Client: The target is bis(5'-nucleosyl)-tetraphosphatase [asymmetrical] from Nitrososphaerota: MITEKSAGFILISDNFHTSHPSVLLLHYLSGHWDFPKGNIEIHETEMQAATRELKEETGIEIFTLLPGFRHVLNYKYTKKSTLISKQVTLFLASTNVNEVEISHEHIGYQWMEINAAVNQLTYSNAKTALTSAINFLKDLTPNTK

The starting design is a 63-residue minibinder: LKIKIPFKSEKEVEDFLKIYKHDFEIIPLGNGKYLLKSIVAGNIYLLDEKDLTLELIKDKQNQ

The two are predicted to dock like this:
Amino acid sequence: MITEKSAGFILISDNFHTSHPSVLLLHYLSGHWDFPKGNIEIHETEMQAATRELKEETGIEIFTLLPGFRHVLNYKYTKKSTLISKQVTLFLASTNVNEVEISHEHIGYQWMEINAAVNQLTYSNAKTALTSAINFLKDLTPNTK
Amino acid sequence: LKIKIPFKSEKEVEDFLKIYKHDFEIIPLGNGKYLLKSIVAGNIYLLDEKDLTLELIKDKQNQ
């Protein structure tokens, strides 16, 4: 059994506290829709890997980290008769950058309204991650103190 | 951009710090307050252990 670890971002539009934010989804060559993510390299933290993969897959370098959200997915799959145990760590960030330069590993991308994006995501564990982010964002109400 | 993240207890603050201690530059201010600067994003939060809150005080995107 081989272990794979990836990290990525649920990346939303910077208007999330005043309106319905959009979230960035990528259309992978395999045909599925998911967040920007990729394998964690030797000597990287999860956050460093998520940041590097965001730049590599979308060209986005400028964002605001929304700390306190860290969602971990675990699942298994078989590739060429090898069982793979996969872990994906997702952080939450916002950006005012709309331009996306997809890598050759992707078919396309979409900024999608966050509730509609739950339905667009291909895998149930990614839908669960986005639902958790939606709930987390509800707790980030502006403070009048 | 105004962001304030509440914690339910001192334990939640401690757990947050354990998870994120390598992702922030942490500067103690005294009286249970800390500045947390995101290493990858550069935005700055104020952690207040007495109020159990983490508040965005500087955002490089929207200065």

Where do they meet?

Consultant: The site centres on the target's I62–G68 loop, flanked by M47, T51, F91 and T95, with F16 and L140 further out. The binder covers it with helix 1, several strands and loops. All structures and binding outcomes here are computed predictions, not measurements.

Client: What does K4T/D23H do?

Consultant: It is predicted to bind far worse, with no reliable placement on the target. Binder K4, in strand 1, only grazes the target's tail, while D23, in helix 1, rests against target M47. Either swap could be responsible, and the starting design stays.

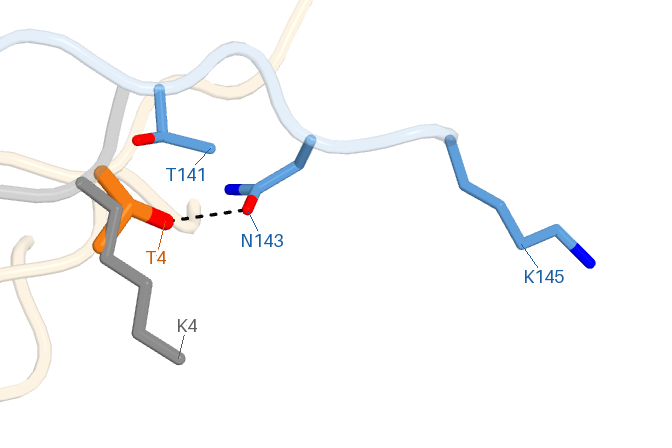
K4T near target T141, N143 and K145, with the old side chain gray, the new one orange and target residues blue. The close-ups each come from a single predicted structure, whose polar contacts are dashed; the description keeps to bonds found in a majority of the models.

Client: And I3L/F16K/D23E?

Consultant: This is predicted to bind better and becomes the best design so far. The longer E23 keeps target M47, reaches P67, G68 and F91, and hydrogen-bonds to the G68 and F69 backbone, plausibly because carboxylates suit backbone NH groups. Binder Y20 gives up M47, F91 and its F69 bond but gains P67. Binder L3 and K16 touch the target less than their predecessors. No swap can take sole credit.

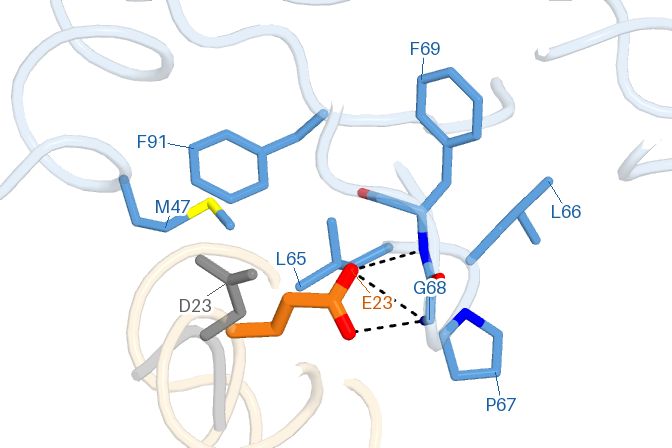
D23E by target M47, G68, F69 and F91, with the old binder laid onto the new pose.

Client: Building on that, K16L/A41L/Y45F?

Consultant: Binding is predicted to be far worse, and the pose is uncertain. Binder K16 hardly participates, but loop residue A41 sits against target F63, where leucine may be too bulky. Phenylalanine also lacks the hydroxyl that binder Y45, in strand 4, bonds to the target's L65 backbone.

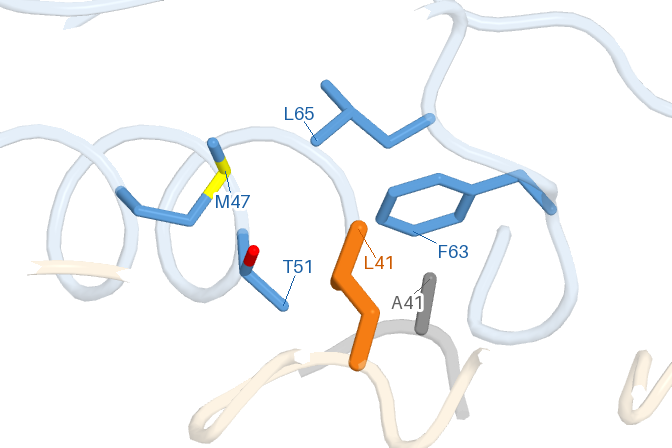
A41L beside target M47, T51, F63 and L65.

Client: What about I19M/V40I/N43L?

Consultant: These swaps are predicted to be very harmful, leaving no trustworthy pose. Binder I19, in helix 1, lies against target G68, and loop residue V40 nestles among target M47, T51 and F63. The side chain of binder N43 hydrogen-bonds to the target's L65 backbone, which leucine's cannot do.

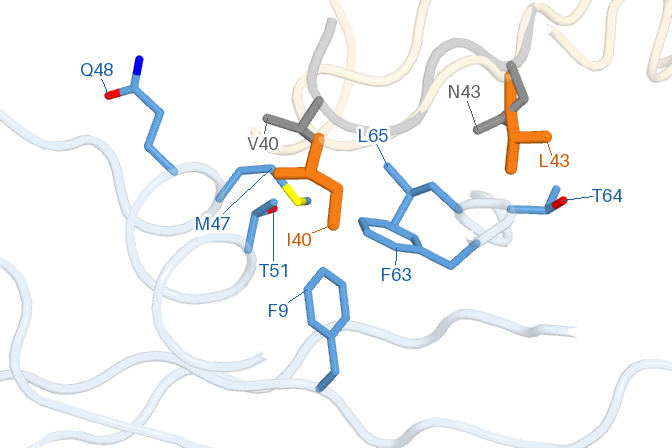
V40I and N43L near target M47, T51, F63 and L65, laid onto the earlier design's pose.

Client: How does H22D/E23L/A41F fare?

Consultant: It is predicted to bind far worse, without a dependable fit. In helix 1, binder H22 touches target R70, and leucine at 23 cannot reproduce glutamate's bonds to the target backbone. Phenylalanine at 41 may also crowd target F63.

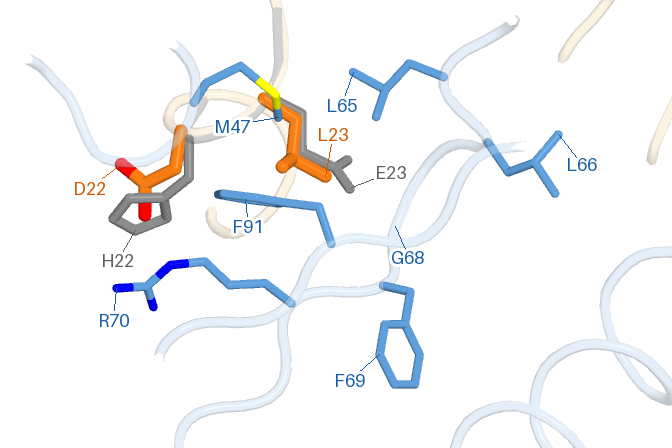
E23L and H22D near target G68, F69 and R70, laid onto the earlier design's pose.

Client: And H22D/E23D?

Consultant: That pair is predicted to be helpful, giving a new best design so far. Binder D22 has no lasting target contact, and D23 keeps only target M47, dropping the backbone bonds. Binder L56 gains target T64, while N43 and D59 lose some packing. The contacts don't explain the gain, but they suggest that E23's bonds are dispensable and H22D alone is unlikely to explain the previous design's drop.

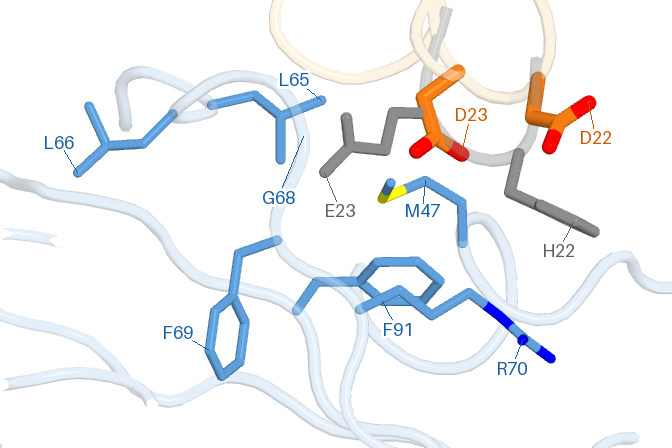
E23D and H22D near target M47, G68, F69 and R70.

Client: From there, D23P/K60A?

Consultant: The design is predicted to bind far worse and has no credible pose. Proline may distort helix 1 where binder D23 meets target M47. Binder K60, in a loop, only brushes target I62.

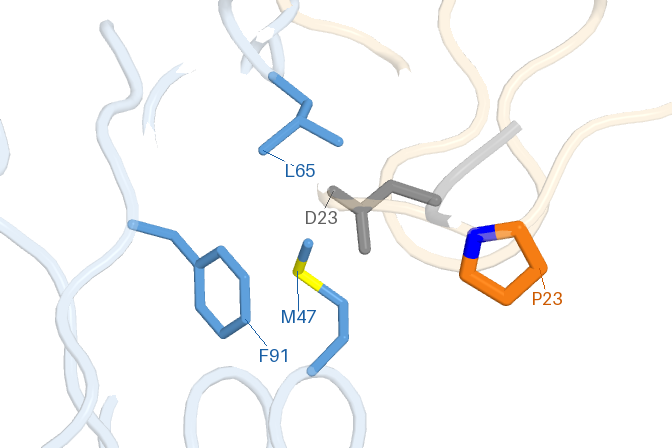
D23P near target M47, L65 and F91, laid onto the earlier design's pose.

Client: What happens with I19S/Q61L?

Consultant: Much worse binding is predicted, with the placement in doubt. Binder I19 now only skims target G68, but loop residue Q61 hydrogen-bonds to target D14, T64, T95 and N96. Leucine has no amide to donate or accept side-chain bonds, making it the likelier cause.

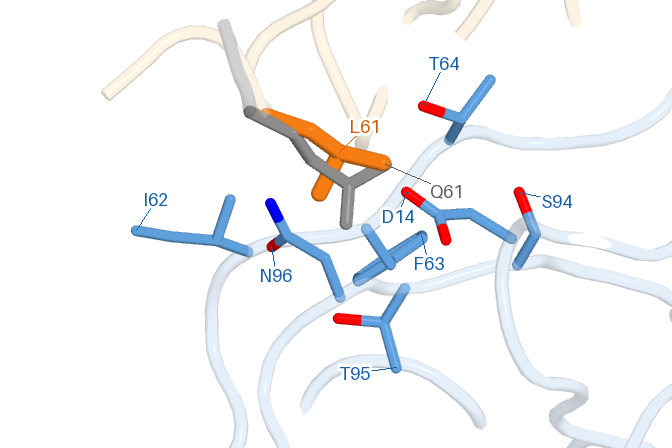
Q61L among target D14, T64, T95 and N96.

Client: Then D23R/F24Y?

Consultant: It is predicted to be very harmful, and no convincing complex emerges. Arginine reverses the binder's charge beside target M47. Binder F24, in strand 2, lies on target L65 and P67, a nonpolar patch that may not welcome a hydroxyl.

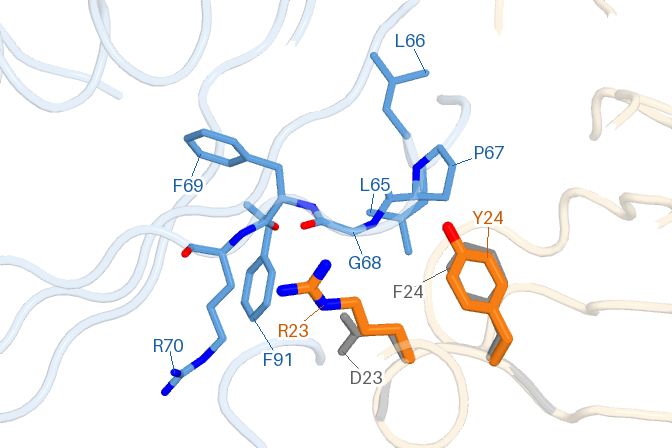
D23R and F24Y near target L65, P67 and F91, laid onto the earlier design's pose.

Client: Suppose F24Y comes with V40I instead?

Consultant: This too is predicted to bind far worse, with no settled pose. Both swaps are conservative, but each enlarges a binder residue already touching the target: F24 at L65 and P67, V40 at M47, T51 and F63. Space may be tight.

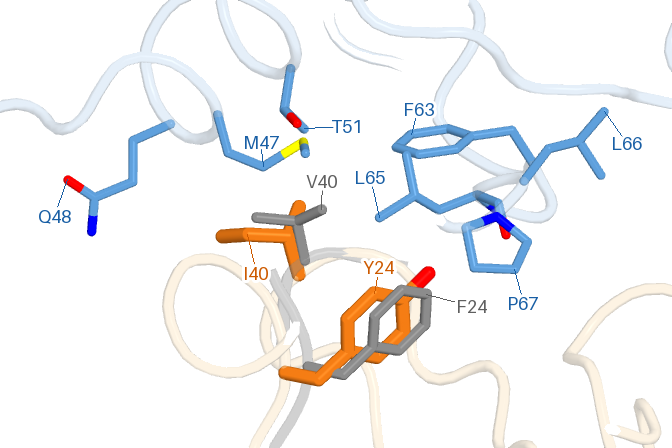
V40I and F24Y against target M47, T51, F63, L65 and P67.

Client: What of Y20F/N43Q/Q61K?

Consultant: The combination is predicted to be very harmful, its pose unreliable. Binder Y20 covers target P67 and G68, as phenylalanine might too. However, glutamine at 43 may overshoot the target's L65 backbone, and lysine's side chain at 61 can donate hydrogen bonds but not accept them.

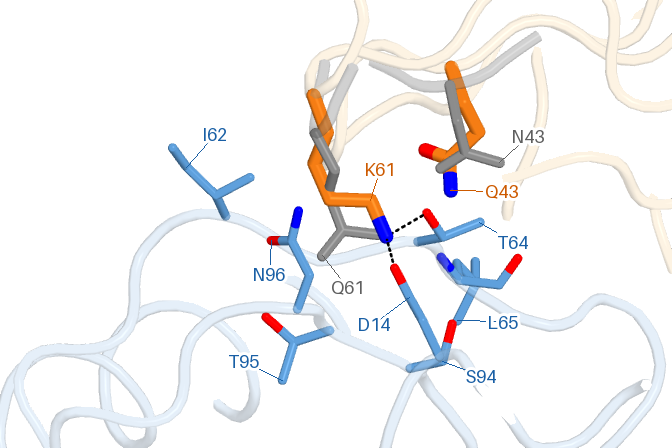
Q61K and N43Q near target D14, T64, L65 and T95.

Client: And L1A/L54Y?

Consultant: It is predicted to bind far worse, in a shifted pose. Binder L1 lies against target D14, F16, H17 and T64, whereas alanine holds no steady contact, and binder L3 loses target F16. Binder Y54, in strand 5, still meets target P67. Losing the N-terminal packing may matter, though tyrosine's bulk could also drive the shift.

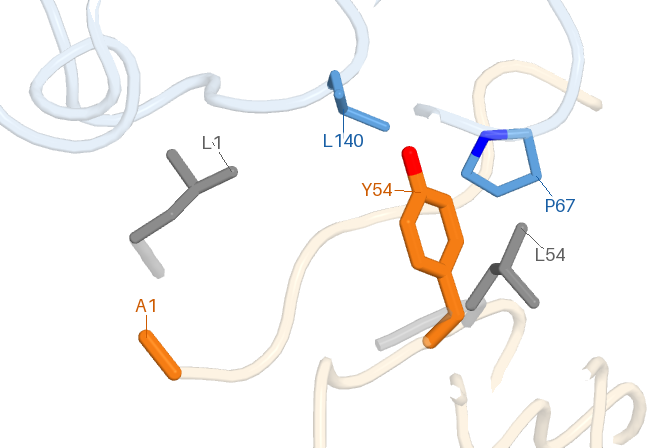
L1A and L54Y with target P67 and L140, the old binder laid onto the new pose.

Client: How about S38M/V40I/Q61R?

Consultant: Far worse binding is predicted, and the pose cannot be trusted. All three swaps add bulk to the binder: at S38 in strand 3 against target L65, at V40 against F63, and at Q61, where arginine may not fit the polar network around target T95.

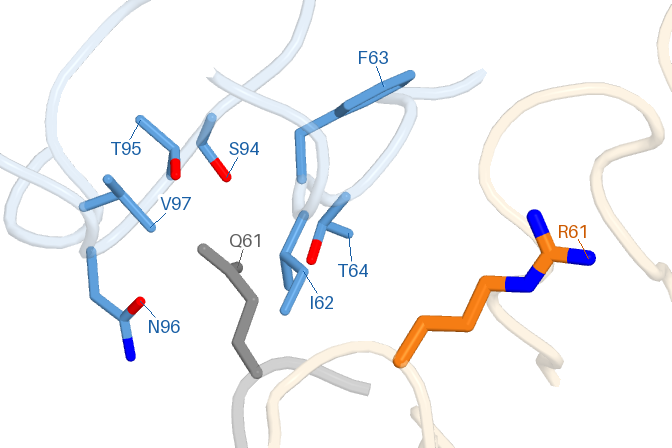
Q61R near target T64, T95 and N96, laid onto the earlier design's pose.

Client: What does F24T/V40N/Q61N give?

Consultant: A design predicted to bind far worse, with no clear placement. Threonine offers target L65 and P67 less surface than the binder's ring, and asparagine at 40 puts a polar group against target M47 and F63. Binder N61 keeps an amide but may fall short of its partners.

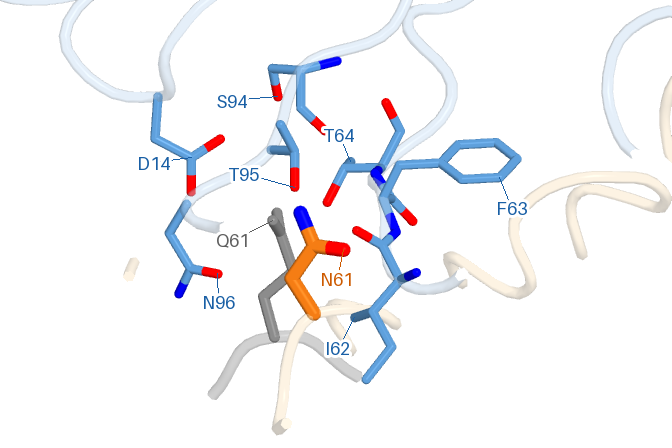
Q61N near target D14, T64 and T95, laid onto the earlier design's pose.

Client: And I19E/D59S?

Consultant: These are predicted to be very harmful, although binder S59 preserves the loop's hydrogen bond to target T64. Binder E19 grazes target R70 instead of G68. Elsewhere, binder L3 gains target L66, but Y20 loses G68, S38 loses L65 and V40 loses F63, suggesting a looser hold on the central loop.

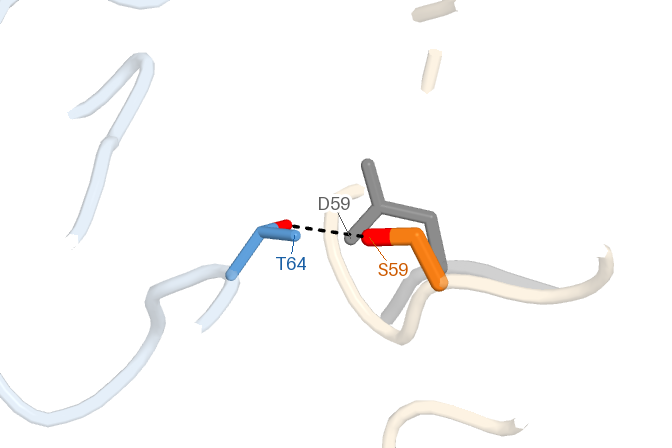
D59S beside target T64.

Client: What about V40T/A41F/Q61K?

Consultant: It is predicted to bind far worse, with no dependable pose. The binder's V40 and A41 both meet target F63; threonine adds polarity there and phenylalanine adds bulk. Lysine again removes the amide that binder Q61 offers target T64 and T95.

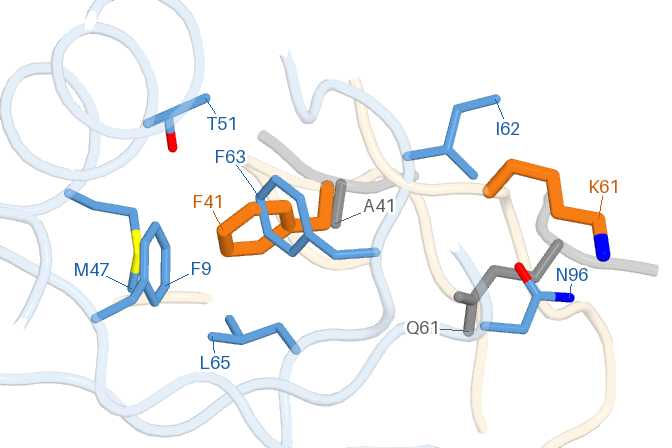
Q61K and A41F near target F63, L65 and N96, laid onto the earlier design's pose.

Client: Which design is best overall?

Consultant: The one from H22D/E23D, predicted to bind far better than the start. With D23 restored, its net changes are I3L/F16K/H22D: LKLKIPFKSEKEVEDKLKIYKDDFEIIPLGNGKYLLKSIVAGNIYLLDEKDLTLELIKDKQNQ

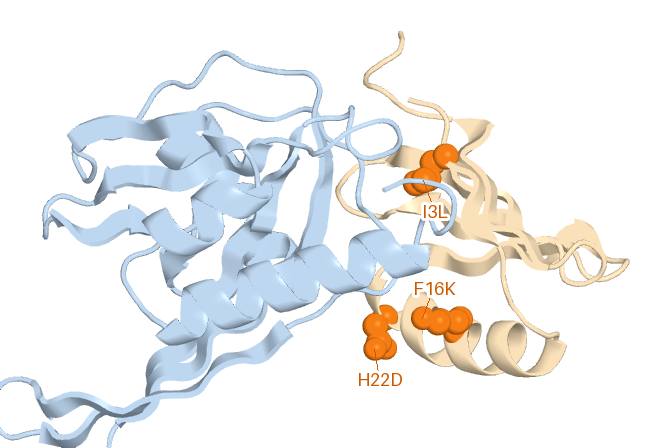
The final complex, target pale blue and binder pale orange, with side chains that differ from the start as orange spheres.

Client: So what does this target want?

Consultant: The predictions favor close nonpolar coverage of its central loop, secured by hydrogen bonds. Binder Y20, F24, Y45 and L54 surround target P67, small V40 and A41 meet F63, and L1 and L3 reach target F16. Binder N43 and Y45 bond to the target's L65 backbone, and Q61 links D14, T64, T95 and N96. Both improvements have an acidic residue at binder position 23.

The predictions argue against enlarging binder positions 24, 40 or 41, making 40 polar, trimming L1, or replacing N43 or Q61. Because every swap comes with others, these preferences are inferences from combinations.